# Minibinder substitutions against a Cyclobacteriaceae DUF4890 domain-containing protein

Target, a DUF4890 domain-containing protein from Cyclobacteriaceae: MKKLLLIAMLFSIGFAAMAQKGGQRGSATPEERAERVTNKMAEELSLSEDQKKKVYQINLDHAKKRQAEMEARRAAMEADMKAQNQEIEALLSEEQKAKWAEMKAEGKMRMEEEGRGRRGGPRRGHRSGGSTN

Starting minibinder: SSDDLSMDFLNDLFDMMEDMMYNPGSDDAREKFEEFKKILEDGLESGLINEDMYEFFIDFEEELAQ

This is the structural model for those sequences.
């Protein structure tokens, strides 16, 4: 029961892997994601080869749909943010624009500093792990 | 230029979200999401993301809970 919910949840998000490689930003293709989910299902459910092939195709079709939906959502967010920023900047003096850019840069630096202390930072992660990380 | 910072931040958020969702056997997803929420709040306050972006990423808490 819980394993099926986990598989369905991973299927919804586009399962990239058991995270063994730590692919980022969809480094896994829809084919790789579908293959990994299907292999997990085949093992847990003892799928026949014919079932595995059919399940793979279903998983692949849905992985492609989700990837396309995520790419469209990201593009829409980028466009919305640019439009909002432009509308705001049209109201600001040059000095106010500079301050706003500074605020964003400080926020970005703060995020990068915290990420270095944990896994979640830039691509390089990692403090060594005497800790639970 | 400030748009570039926001786009870089957004890309980082998607990478972090994908990492949390691609780590299926771990019992630390809740802990990682709590850190992620702090990053989202800081990004919103600093102007790196807007409220629509914040809401999008926050909604993944419901998916992690299911």
């Amino acid at each position: 029961m819980k394993k099926l919910l986990l598989i369905a949840m991973l299927f919804s998000i586009g399962f990239a892997a058991m995270a063994q490689k730590g692919g980022q930003r969809g480094s896994a293709t829809p084919e790789e994601r579908a293959e990994r989910v299907t292999n997990k299902m085949a093992e847990e459910l003892s799928l026949s080869e014919d079932q595995k092939k059919k399940v793979y195709q279903i998983n692949l079709d849905h992985a492609k749909k989700r990837q396309a939906e995520m790419e469209a959502r990201r593009a829409a967010m980028e466009a919305d943010m640019k439009a909002q920023n432009q509308e705001i900047e049209a109201l600001l003096s040059e000095e106010q624009k500079a301050k706003w850019a500074e605020m964003k840069a400080e926020g970005k630096m703060r995020m990068e500093e915290e990420g270095r202390g944990r896994r979640g930072g830039p691509r390089r992660g990692h403090r060594s792990g005497g800790s639970t990380n | 230029s400030s748009d570039d910072l926001s786009m870089d931040f957004l890309n980082d958020l998607f990478d972090m979200m994908e990492d949390m969702m691609y780590n299926p056997g771990s019992d630390d997803a809740r802990e990682k999401f709590e850190e992620f929420k702090k990053i989202l709040e800081d990004g919103l306050e600093s102007g790196l993301i807007n409220e629509d972006m914040y809401e999008f990423f926050i909604d993944f808490e419901e998916e992690l809970a299911q």

All structures and effects on binding were computed, not measured.

1. The mutant containing M21F, F56M and E63V was predicted to bind more loosely than the starting design, which stayed the template. Binder F56 had rested against target M70, R73 and M77, whereas M21 and E63 had made little or no contact. The mutant could not be placed reliably on the target, and no single substitution could be blamed.

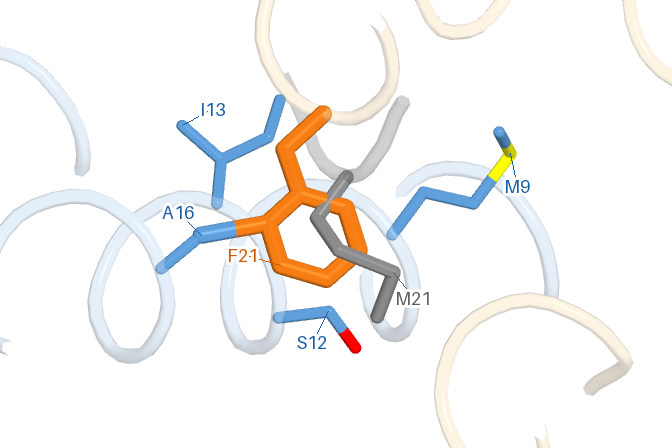
M21F near target M9, S12, I13 and A16, with the old side chain in gray, the new one in orange and target residues in blue. Throughout, dashed lines are the polar contacts of just the one model drawn; the description keeps to bonds found in a majority of the models.

2. With N11V, D12N and L48M, predicted binding got worse, and the template was kept. Binder N11 had hydrogen-bonded to target R74, D12 had formed a salt bridge with target K108, and L48 had lain against target K104, G107 and K108. Valine cannot make that hydrogen bond and asparagine has no charge, but without a dependable pose these remained only possible causes.

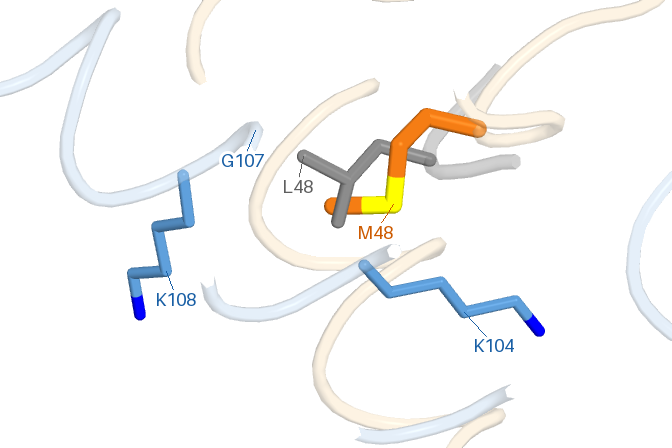
L48M beside target K104, G107 and K108.

3. F56E left the binder about as potent as the template in the prediction and was not adopted. The glutamate kept the ring's contact with target M77 but not those with M70 and R73. As the pose shifted, binder N11 lost its hydrogen bond to target R74, while binder S6 gained one to target N85 and binder F57 reached target M77, perhaps compensating.

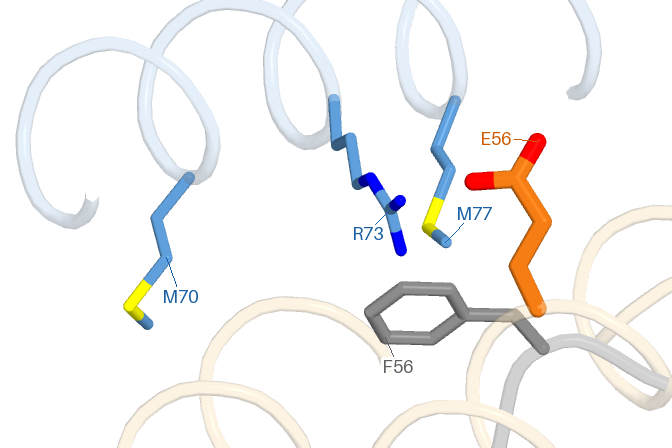
F56E beside target M70, R73 and M77.

4. The sequence containing S46H was predicted to bind more tightly and became the template. The serine, in the binder's second helix, had only grazed the target. Histidine lay against target M103, E106 and G107, suggesting that its ring filled space a serine could not. The pose also moved, easing a like-charge approach between binder D52 and target D80.

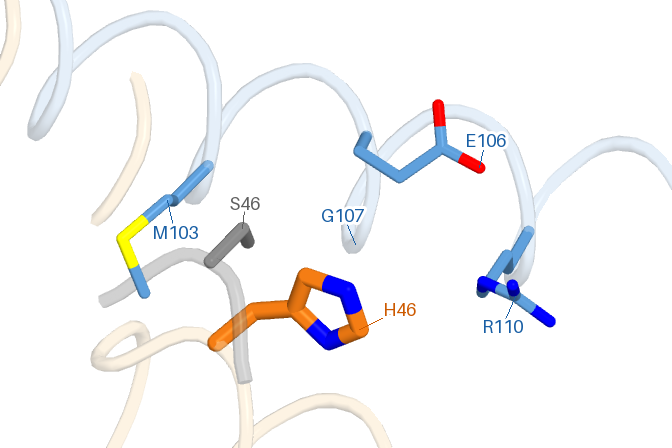
S46H beside target M103, E106, G107 and R110.

5. When it came to F56W, modelled binding got better, and the substitution was carried forward. Tryptophan, in the third helix, touched target R73 and M77 but no longer M70. In the adjusted pose, binder F14 reached target R73 and binder Y22 hydrogen-bonded to target R33. A broad ring suits methionine and the flat end of arginine, but since glutamate had been tolerated here, the gain may have come from reseating the binder.

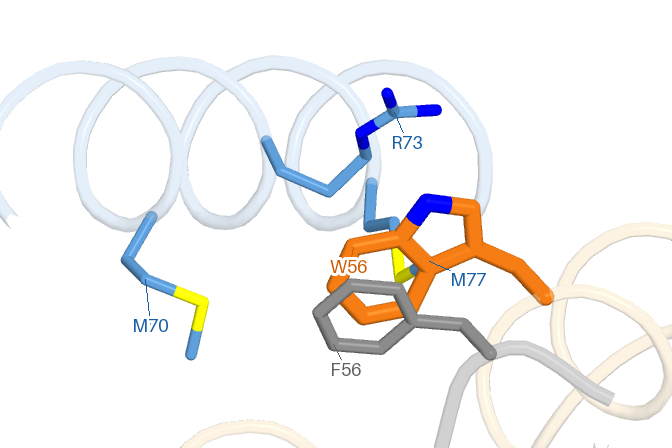
F56W beside target M70, R73 and M77.

6. D3L, E18S, E35R and F60E together raised the binder's predicted potency, and all four entered the template. Binder D3 had hydrogen-bonded to target N85 but sat near the acidic E89; leucine instead packed against target M81, K82 and N85. Binder R35 removed a like-charge pairing with target E114 and hydrogen-bonded to its backbone, though the old salt bridge to target R118 went. Binder E60 paired with target R66, where phenylalanine had made no lasting contact, and S18 gave up a salt bridge to target R74. Better charge matching probably helped, but no substitution was tested alone.

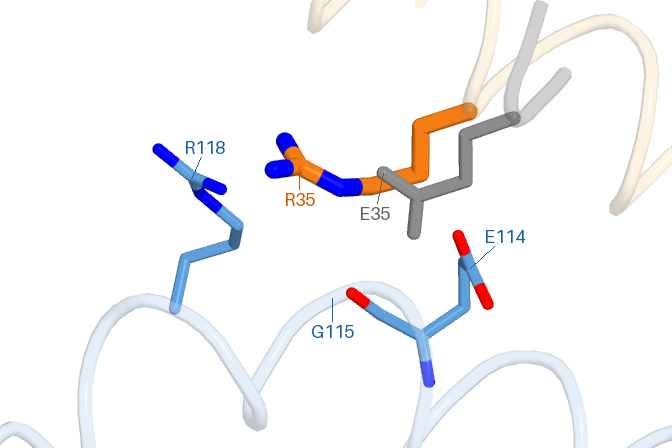
E35R beside target E114, G115 and R118.

7. The mutant containing M7L, M21E and G25F was predicted to bind more tightly and replaced the template. Binder L7 added target M81 to the methionine's contact with target E78. Binder E21 turned a packing contact with target R66 into a salt bridge. In the loop after the first helix, F25 reached L10 in the target's hydrophobic N-terminal stretch, where glycine had held nothing. The pose shifted too, and the credit could not be divided.

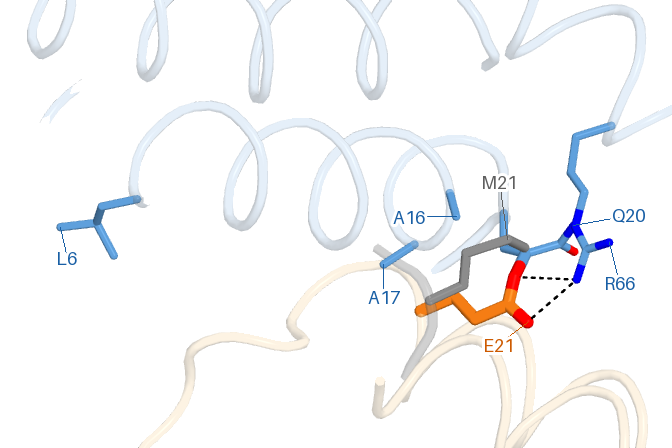
M21E with target A16, A17, Q20 and R66.

8. With D19N, computed binding stayed about where it was, so the template kept its aspartate. The old side chain had brushed target K21, and the new one brushed target G26. With no firm partner at this position, the charge seemed to matter little.

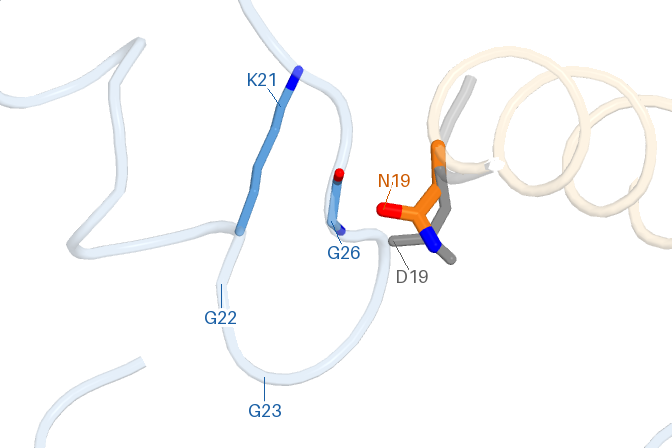
D19N near target K21, G22, G23 and G26.

9. F14E made the binder far less potent in the prediction and was dropped. The phenylalanine, in the first helix, had nestled against target R73, R74 and M77. Glutamate formed a salt bridge with R74 and touched target M18, but left R73 and M77, and in the shifted pose binder L3 lost target M81 and N85. An ion pair apparently could not replace a ring covering methionine and the nonpolar stems of arginines.

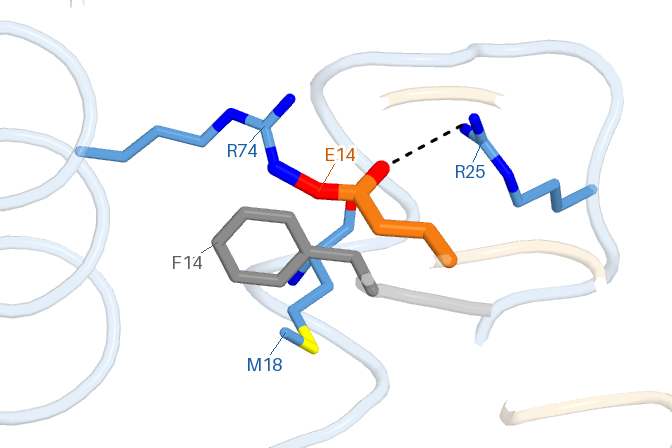
F14E with target M18, R25 and R74, the old binder laid onto the new pose.

10. The sequence containing P24A was predicted to bind more tightly and became the template. The loop proline had touched target A17, whereas alanine only skimmed target M9. Binder F14 regained target M70, and binder E21 lost target A17. These contacts did not clearly explain the gain, although removing proline's backbone constraint may have let the loop settle.

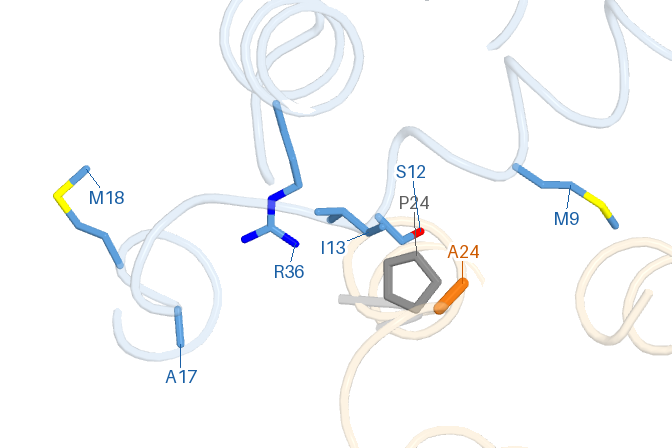
P24A near target M9, A17 and R36.

11. As for L10I, modelled binding was essentially unchanged, and leucine was retained. Binder L10 had contacted target M77, E78 and M81, while isoleucine, which branches closer to the backbone, reached only M81. A salt bridge between binder D42 and target R110 also disappeared, at no evident cost.

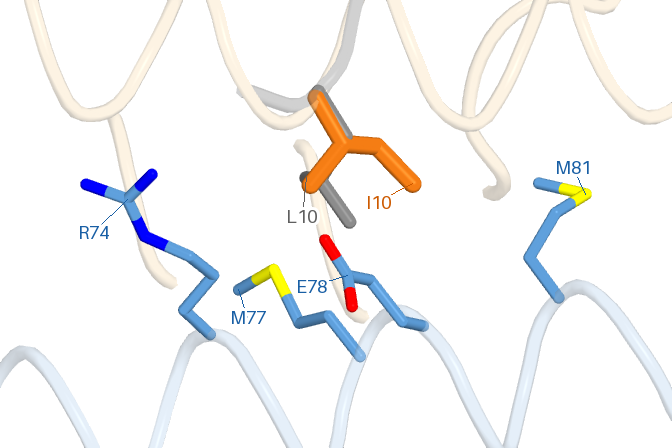
L10I beside target M77, E78 and M81.

12. F25L left the binder far less potent than the template by prediction and was discarded. Binder F25 had leaned on target L10, and with leucine no trustworthy pose emerged. Both side chains are hydrophobic, so the ring's size or shape may have mattered, though one contact hardly accounted for so large a drop.

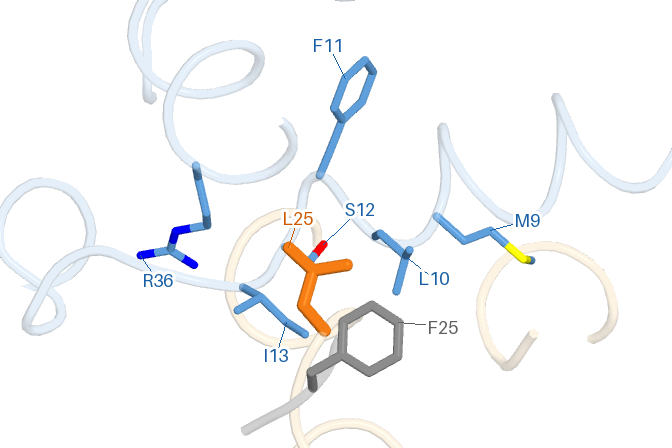
F25L near target M9, L10 and F11, the mutant laid onto the earlier design's pose.

13. The mutant containing A65L was predicted to bind about as tightly as the template, which was kept. Alanine, near the binder's C-terminus, had grazed target M9, and leucine found no stable partner. Binder F25 lost target L10 without penalty, suggesting that the ring's value went beyond that contact.

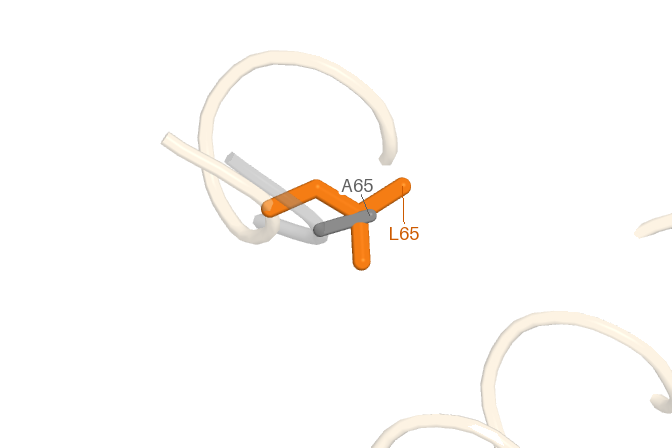
A65L, with no target residue close enough to be drawn.

14. With E63K, predicted binding held roughly level, and the template was unchanged. The glutamate had scarcely met target M9, and lysine made no persistent contact, which probably explained why reversing the charge did little. The hydrogen bond from binder S18 to target R33 and the salt bridge from binder D42 to target R110 both lapsed.

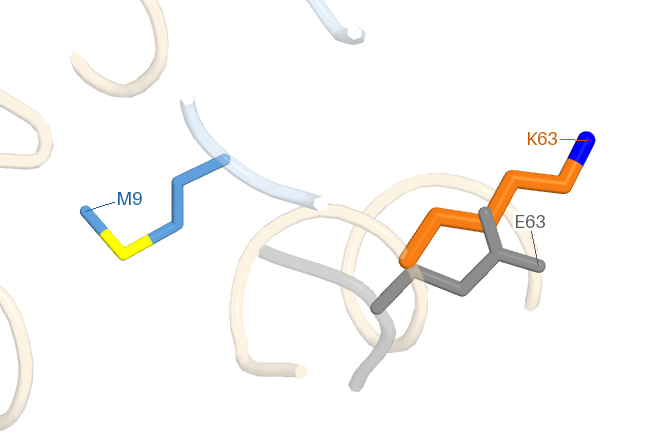
E63K near target M9.

15. E21R, M53A, E60N and L64A together made the binder far less potent in the prediction, and none was kept. Binder E21 and E60 had both paired with target R66, M53 had packed against target M77, D80 and M81, and L64 had been peripheral. No pose was reliable. Removing both acids, placing a positive charge near R66 and trimming the methionine were all plausible causes.

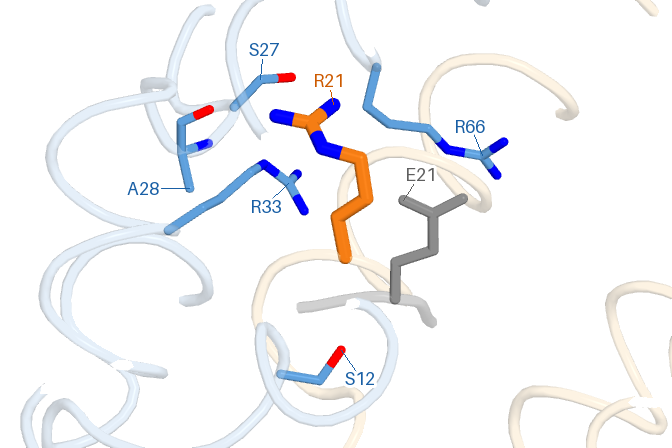
E21R with target A28, R33 and R66, the mutant laid onto the earlier design's pose.

16. The sequence containing L5Y, N11Q, F25L and L48Y was predicted to bind far more loosely, so the template stood. Binder L5 had lain against target K104 and A105, L48 against target K104, G107 and K108, and N11 had hydrogen-bonded to target R74. The tyrosines may have been too bulky, but the pose was uncertain, and F25L alone had already caused a large drop.

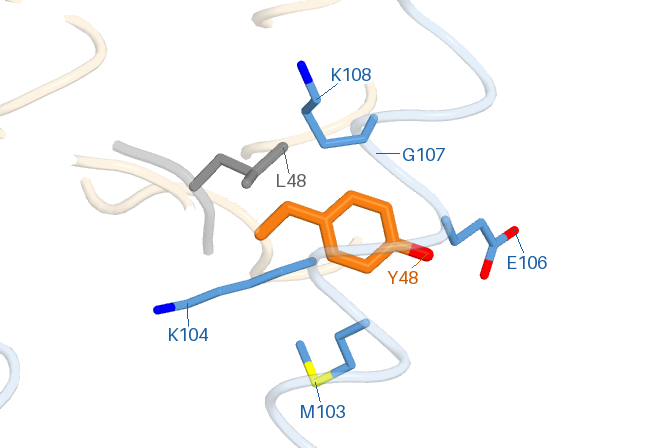
L48Y beside target K104, G107 and K108, the mutant laid onto the earlier design's pose.

17. When it came to I39M, computed binding got worse, and isoleucine stayed. In the second helix it had contacted target M111 and E114, while methionine held only M111. Binder F9 and D12 both lost target K108, and D12 also lost M111, despite a few new contacts elsewhere. The longer, more flexible side chain may have unsettled this patch.

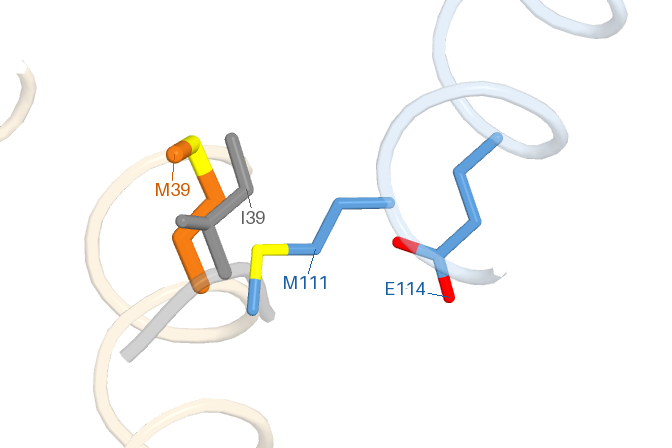
I39M beside target M111 and E114.

18. E61V left the binder's predicted potency about equal to the template's and was not taken up. Neither side chain made sustained contact with the target from this third-helix position, consistent with the lack of effect.

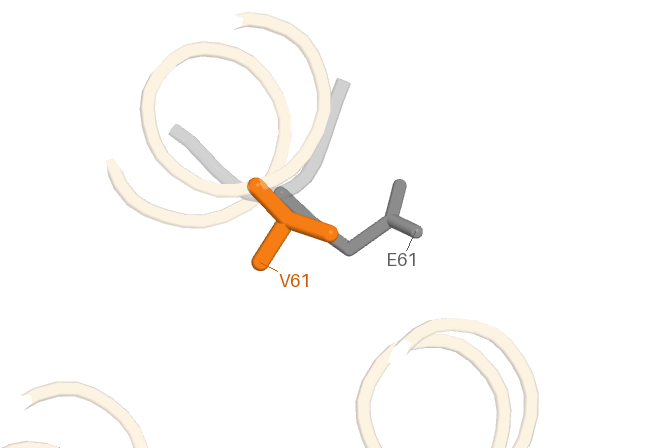
E61V, with no target residue close enough to be drawn.

The best design was mutant 10, which carried D3L, M7L, E18S, M21E, P24A, G25F, E35R, S46H, F56W and F60E. It was predicted to bind far better than the starting design, with a confidently modelled interface.

Final sequence: SSLDLSLDFLNDLFDMMSDMEYNAFSDDAREKFERFKKILEDGLEHGLINEDMYEWFIDEEEELAQ

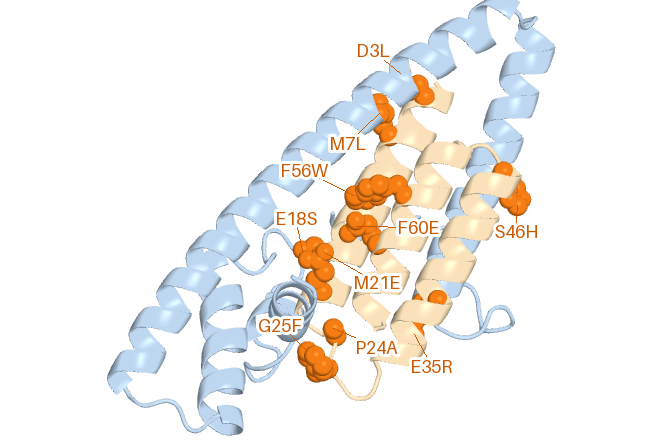
The final complex, with the target in pale blue, the binder in pale orange and side chains that differ from the start as orange spheres.

The predictions favored nonpolar cover along the target's methionine-rich helical surfaces. Binder F14 and W56 lay over target M70, R73 and M77, and aromatic rings did best at both positions. Binder L3, L7, L10 and M53 gathered around target M81. Along the target's K104 to E114 stretch, binder L5, F9, I39 and L48 supplied the packing, with isoleucine preferred to methionine at 39 and histidine to serine at neighboring 46. In the binder's first loop, the predictions favored alanine over proline at 24 and phenylalanine over leucine at 25.

Around this core, the favored design set acids against the target's basic residues: binder E21 and E60 at target R66, D15 at R74, and D8 and D12 at K108. Binder R35 faced the acidic target E114. These pairings were never tested singly, so they were less certain.

The clearest things to avoid were an acid in place of binder F14, leucine at 25 and methionine at 39. Combinations that stripped the partners of target R66 or K108 also lowered predicted binding, while single substitutions at the peripheral binder positions 19, 61, 63 and 65 made little difference.